An arginine on a strand of the target, a BON domain-containing protein from a Spirochaetaceae bacterium, stood out at this site: much of the starting nanobody's CDR3 loop converged on it.

Target sequence: MARTDYEKMSEQVQKRINEEPGIADPSRISVRTEKAGGLLNRRRVIILEGSISNEAEGERAAEVAQAVLGGSDAVEIENRLVVPLI

Starting nanobody: QVQLQESGGGLVQPGGSLRLSCAASGSISGADDLGWYRQAPGKQREPVAISDSGGNTDYAEPVKGRFTISRDNAQNKVYLQMNSLKPEDTAVYYCWLDEYDYLYDSWGQGTQVTVSS

The two are predicted to dock like this:
Amino acid sequence: MARTDYEKMSEQVQKRINEEPGIADPSRISVRTEKAGGLLNRRRVIILEGSISNEAEGERAAEVAQAVLGGSDAVEIENRLVVPLI
Amino acid sequence: QVQLQESGGGLVQPGGSLRLSCAASGSISGADDLGWYRQAPGKQREPVAISDSGGNTDYAEPVKGRFTISRDNAQNKVYLQMNSLKPEDTAVYYCWLDEYDYLYDSWGQGTQVTVSS
Repeated sequence: MARTDYEKMSEQVQKRINEEPGIADPSRISVRTEKAGGLLNRRRVIILEGSISNEAEGERAAEVAQAVLGGSDAVEIENRLVVPLI
Repeated sequence: QVQLQESGGGLVQPGGSLRLSCAASGSISGADDLGWYRQAPGKQREPVAISDSGGNTDYAEPVKGRFTISRDNAQNKVYLQMNSLKPEDTAVYYCWLDEYDYLYDSWGQGTQVTVSS
């Protein structure tokens, strides 16, 4: 049976960030997944990386990511987005 | 979704051995983590033996030195060799597989292991 009902979390989050009107240039934001913790208590972390225009965009991207995950406690969000100097 | 089917459970006396097998419907070589969980009556499901894609393994403390996880990527099978079995090992054992970029992991239906005189 193919895995067509489960899209990758990072792709779903990236798609929603790309569609978010409150983010001026979503092409500067990358989304990826990492594992954290030990083998017996692994956690999954969505990493938001890249550049944003202002801090409000970073908060919005994290909110979008949280909405995709449906409030799941099994996946954490780590916001590494920065407003560049200049 | 990868489908997982366990086999090899049964009734065994204390001190005995069993080998659990798990057949996967697709390739397991791409799994980030895979292994075995168990759930005893009235208890939460707990990890037993987990292997990652790099070949690292870890075991729950009660089974260390007695249980060994292995895999056959060519046949898409995962195994749990259980030696020196104790009544405390009585549980339903679940095969489990995870690819960390997916929200949902994959679970087998479980196989009963009963260790009793």

That arginine, R44, formed a basic patch with target K35 and R42, met by binder D33 and D98. CDR3 also reached target E7 to S10, while binder P47 and CDR2 covered target L39 and L40. Numbering is sequential along each chain, rather than by an antibody scheme. All structures were modelled and all binding effects predicted from them; nothing was measured. Each design was built on the best so far, called the reference.

## Design 1: two CDR3 tyrosines

Y102->V with Y104->V left the ranking about level, and the start remained the reference. Binder V102 lay against target Y6 instead of E7 and K8, but kept its backbone hydrogen bond to target R44. Position 104 lost only glancing contacts with target R3 and R44. Neither ring seemed essential at this stage.

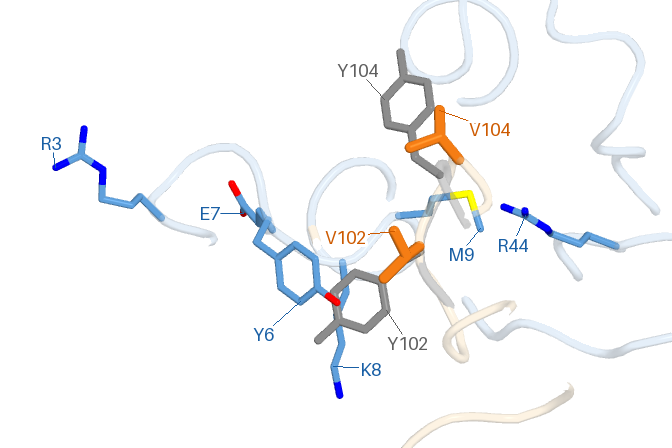
Y102->V and Y104->V, with the old side chains in gray, the new ones in orange and target residues, including Y6, E7, K8 and R44, in blue. In every panel, a dashed line is a polar contact in that particular model; only those that persist from model to model count as bonds in the text.

## Design 2: positions 52 and 103

With D52->V and L103->K, predicted affinity fell sharply. Binder D52 had rested on target L39 and binder L103 on target M9, but the variant could not be placed reliably. A lysine may have suited neither the nonpolar methionine nor nearby target R44, though either change could have been responsible.

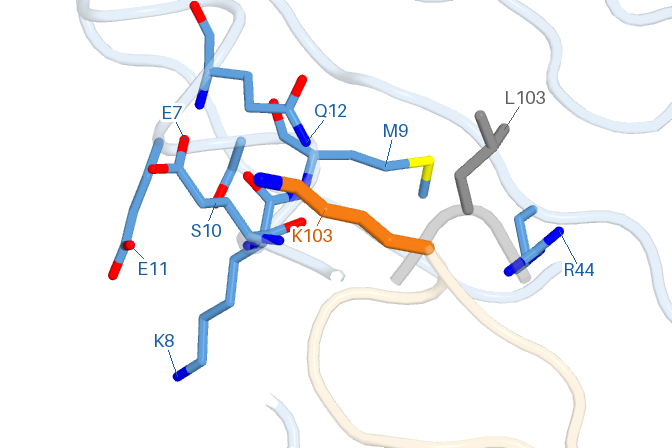
L103->K near target M9, Q12 and R44, with the variant superimposed on the reference's pose.

## Design 3: positions 33, 101 and 102

D33->Y, D101->L and Y102->Q together ranked far lower. No dependable binding arrangement emerged. Binder D33 had formed salt bridges with target K35 and R42, and binder D101 had hydrogen-bonded to target S10 and T33. Tyrosine lacks the charge and leucine the polar side chain for those jobs, which plausibly explained the fall.

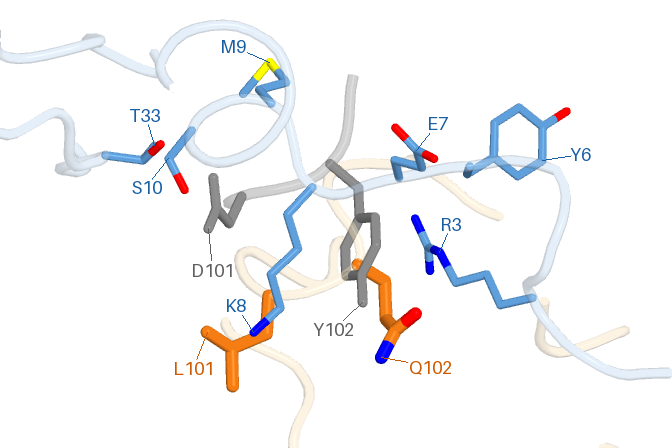
D101->L and Y102->Q, overlaid on the reference's pose, with target E7, K8, M9, S10 and T33.

## Design 4: positions 100 and 102

Predicted affinity held roughly steady after Y100->W and Y102->Q, which were not kept. Binder Y100 had touched target T33, K35 and R44, whereas tryptophan retained only K35. Binder Q102 moved to target Y6, as valine had, again suggesting a tolerant position.

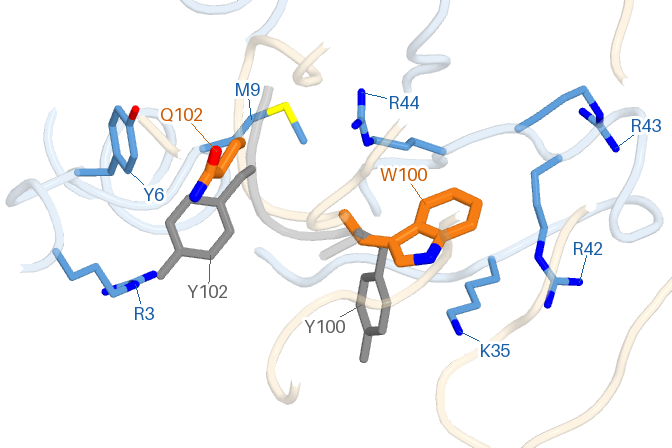
Y100->W and Y102->Q with target Y6, K35 and R44.

## Design 5: two CDR2 positions

The pair I50->Y and T57->M ranked lower. Binder I50 had nestled against target L39 and L40, while binder T57 only grazed L39. Tyrosine may have been too bulky beside these leucines, but the modelled complex was too uncertain to show this.

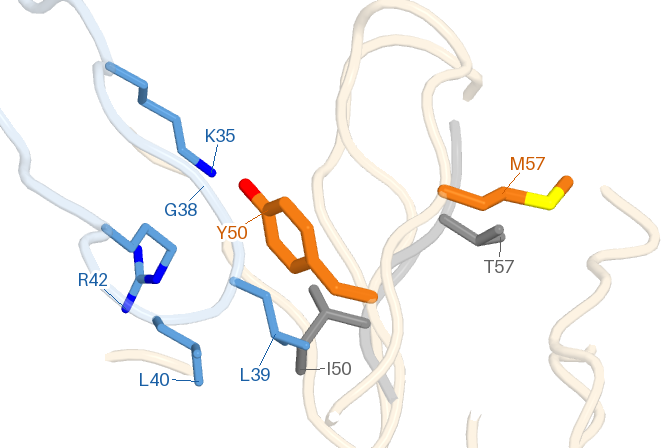
I50->Y and T57->M beside target G38, L39 and L40.

## Design 6: positions 50, 98 and 101

I50->V, D98->W and D101->N raised predicted affinity, and all three entered the reference. Binder D98 had made a salt bridge to target R44; tryptophan instead spread across target K35, R42, R43 and R44. A broad aromatic ring suits the long, positively charged side chains of lysine and arginine. Target R44 also exchanged its contacts with binder Y100 and L103 for a salt bridge with binder D105 and a bond to the backbone of binder E99.

Binder N101 preserved the aspartate's hydrogen bonds and added one to the backbone of target M9, while binder V50 still covered both leucines. Position 98 changed its contacts most, but its share of the gain was not isolated.

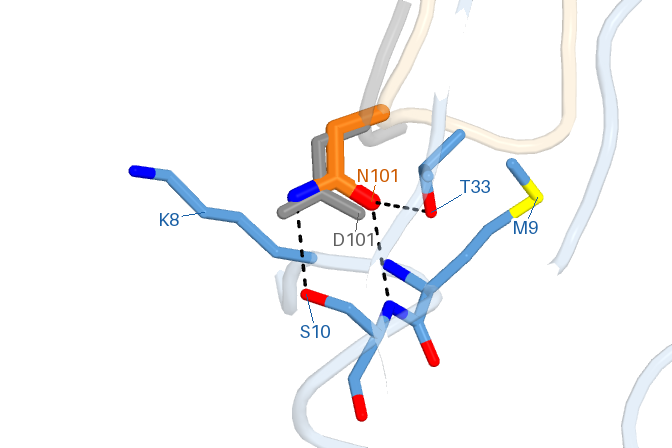
D101->N among target K8, M9, S10 and T33.

## Design 7: positions 102 and 103

Y102->E and L103->Y ranked higher and were carried forward. Where tyrosine had leaned on target Y6, E7 and K8, binder E102 formed a salt bridge with K8 and a hydrogen bond with Y6. Binder L103 had touched target M9 and L69; Y103 reached target K8, M9 and S72 and paired its backbone with that of target D73. Binder Y104 and D105 also engaged the target's G71 to D73 loop. Both charge pairing and the wider footprint may have helped.

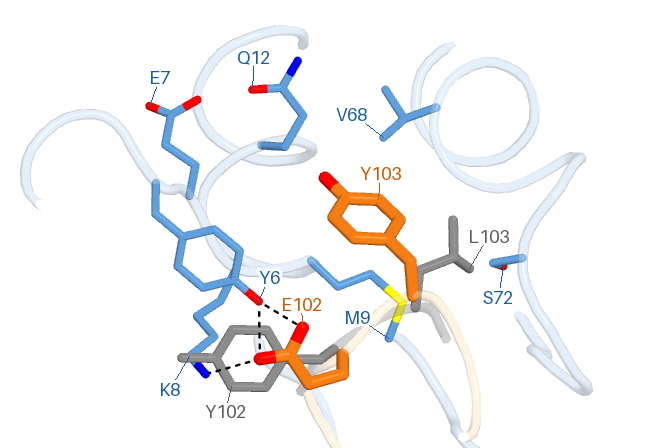
Y102->E and L103->Y with target Y6, K8, M9 and S72.

## Design 8: positions 100, 104 and 105

Y100->R, Y104->F and D105->S brought a steep fall in predicted affinity. Binder R100 lost the tyrosine's hold on target T33 and K35, and binder S105 lost the salt bridge to target R44 and the backbone bond to target D73. Binder F104 left target G71 and S72 for M9, Q12 and L69, while binder N101 lost its bonds to target M9 and S10. Making CDR3 more positive beside a basic patch may have unsettled the whole loop.

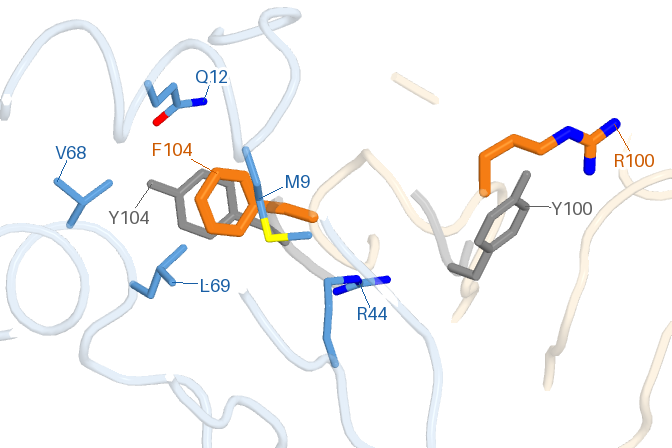
Y100->R and Y104->F near target M9, Q12, R44 and L69, with the reference binder superimposed on the new pose.

## Design 9: positions 33 and 102

The design carrying D33->L and E102->R ranked far below the reference. It gave no trustworthy complex. Binder D33 had paired with target R42, and binder E102 with target K8. Removing both acids and placing a positive charge near that lysine probably worked against this basic surface.

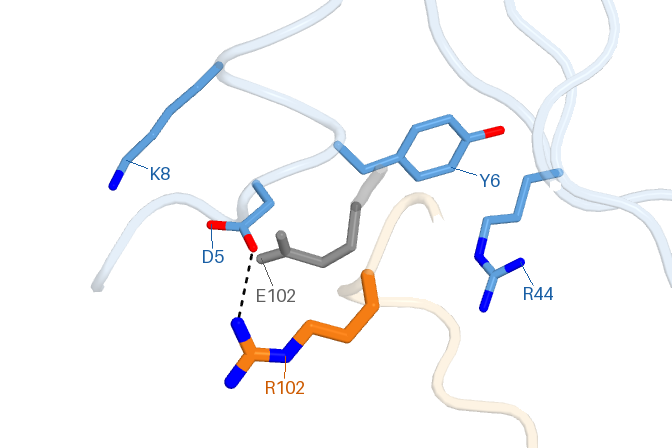
E102->R alongside target D5, Y6, K8 and R44.

## Design 10: positions 98 and 101

After W98->D and N101->G, predicted affinity dropped steeply. Binder D98 regained its salt bridge with target R44 but gave up the ring's broad coverage. Binder G101 lost the hydrogen bonds to target M9, S10 and T33, and neighbouring E102 lost its salt bridge with target K8. Glycine's flexibility may have loosened the loop, and the restored charge pairing did not appear to compensate.

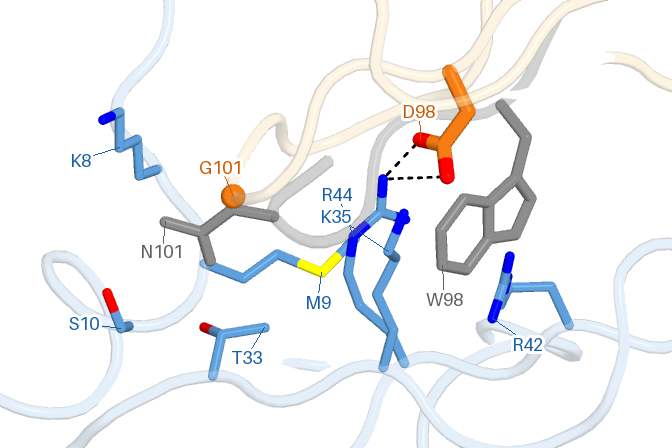
W98->D and N101->G with target M9, S10, T33, K35, R42 and R44.

## Design 11: positions 52 and 105

D52->G combined with D105->V ranked much lower. The variant's placement was uncertain, leaving only the old contacts as a guide. Glycine removed the side chain beside target L39, and valine could not replace the salt bridge to target R44. Binder D105 sat near the like-charged target D73, but any relief from that repulsion was apparently outweighed.

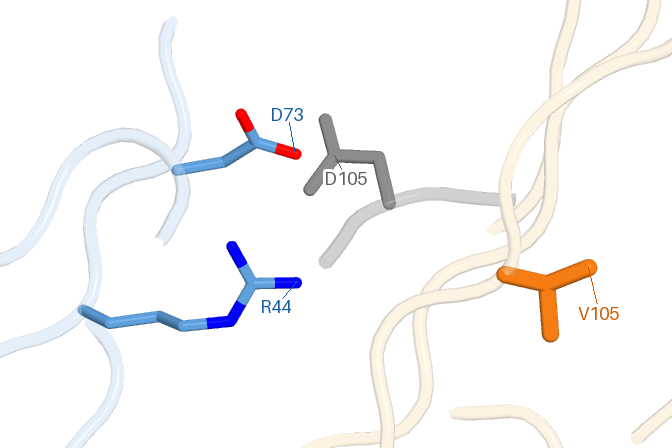
D105->V beside target R44 and D73, with the variant placed in the reference's pose.

## Design 12: positions 33 and 98

D33->Q and W98->F lowered predicted affinity greatly. No convincing complex was found. Glutamine could not keep the salt bridge to target R42, and phenylalanine offered the basic patch a smaller ring. Even changes that preserved polarity and aromatic character were not tolerated together.

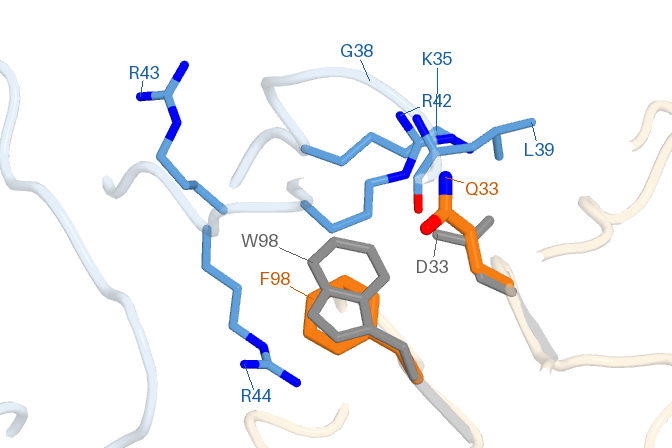
D33->Q and W98->F, overlaid on the reference's pose, near target K35, R42, R43 and R44.

## Design 13: positions 58 and 103

With D58->E and Y103->W, the design ranked far lower. Binder E58 touched target L39 and L40 as before. Binder W103 kept target M9 but turned toward the target's helical Q12, V68 and L69, losing S72 and the backbone bond with D73. Binder Y104 also let go of target G71 and S72, suggesting that the larger ring drew CDR3 off that loop.

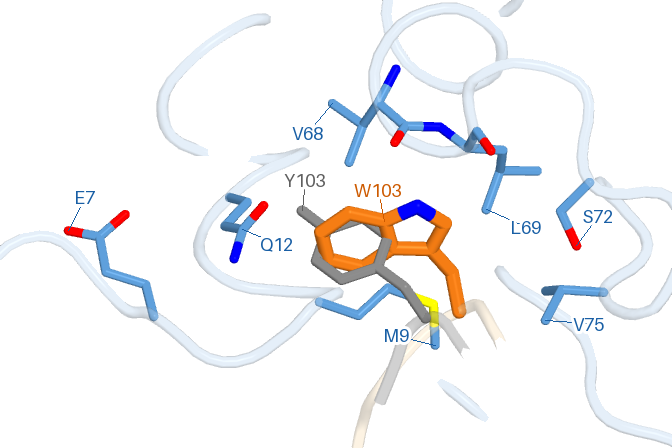
Y103->W among target M9, Q12, V68, L69 and S72.

## Design 14: positions 50 and 103

V50->L and Y103->H produced a large fall in predicted affinity. Binder L50 still met both target leucines, although binder D52 slipped off L39. Binder H103 hydrogen-bonded to target Q12 and, through its backbone, to target R44, but lost target S72 and D73. The new bonds seemed a poor exchange for the loop contacts.

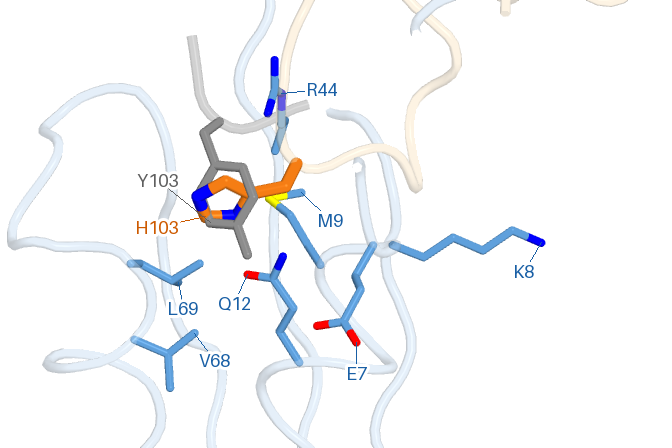
Y103->H with target M9, Q12 and R44.

## Design 15: positions 98 and 103

W98->D and Y103->L, both returns to starting residues, ranked far lower. Binder D98 formed salt bridges with target K35 and R44 in place of the ring's packing. Binder L103 kept target M9, but its backbone bonded to target R44 instead of D73. As in design 10, extra salt bridges did not guarantee a higher rank.

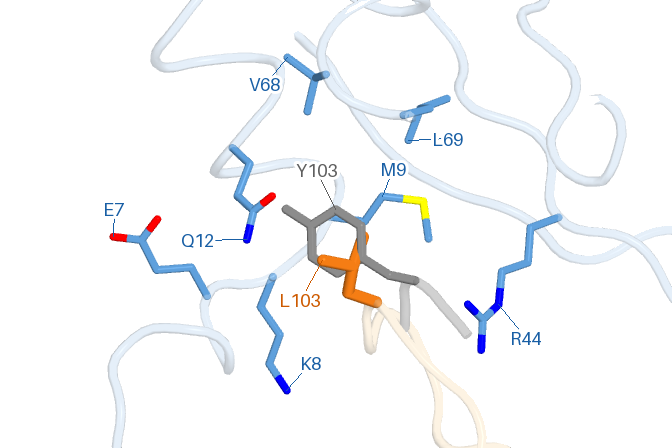
Y103->L near target K8, M9 and R44.

## Design 16: positions 34 and 103

Predicted affinity rose with L34->V and Y103->F, and this design became the reference. Binder F103 gave up target K8 and added Q12 and V68, while keeping M9, S72 and the backbone bond with D73. Without the hydroxyl, the ring may have fitted the partly nonpolar helical surface while still holding the loop, which tryptophan and histidine had not managed. Binder D32 also gained a salt bridge with target K35. Binder position 34 had no stable target contact before or after, so contacts could not explain any part it played.

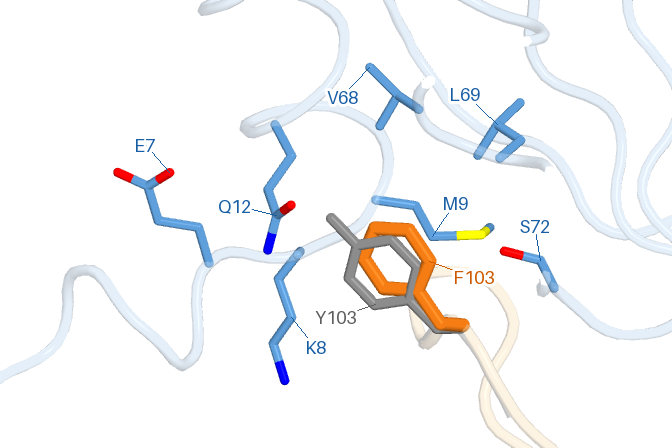
Y103->F among target M9, Q12, V68 and S72.

## The resulting nanobody

Design 16 was the best overall and ranked far above the start. It carried L34->V, I50->V, D98->W, D101->N, Y102->E and L103->F.

Final nanobody: QVQLQESGGGLVQPGGSLRLSCAASGSISGADDVGWYRQAPGKQREPVAVSDSGGNTDYAEPVKGRFTISRDNAQNKVYLQMNSLKPEDTAVYYCWLWEYNEFYDSWGQGTQVTVSS

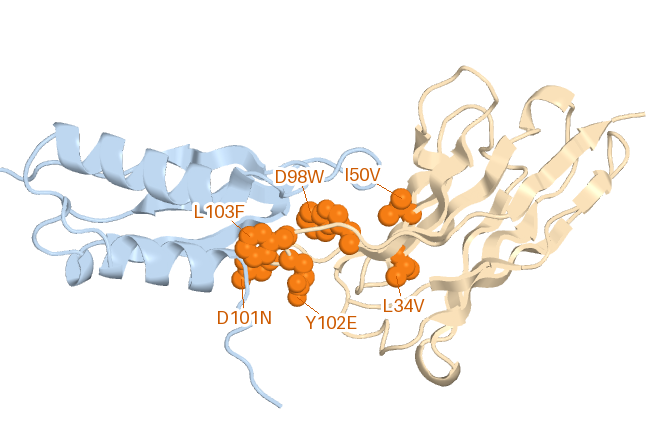
The whole final complex, with the target pale blue, the binder pale orange and side chains that differ from the start as orange spheres.

## What the target wanted

The predictions favored an interface carried by CDR3. They preferred tryptophan at binder 98 across the basic patch, asparagine at 101 bonding to target M9, S10 and T33, and phenylalanine at 103 between the target's helices and its S72 and D73. Around these, they favored acids at binder 32, 33, 102 and 105, facing target K35, R42, K8 and R44 respectively. Tyrosines at binder 100 and 104 flanked this core, and a compact nonpolar residue at 50 covered target L39 and L40.

The predictions argued against removing the paired acids, adding positive charge to CDR3, replacing W98, stripping the polar side chain from 101, or pulling 103 away from the target loop. Because changes always came in groups, each single-position preference remained an inference.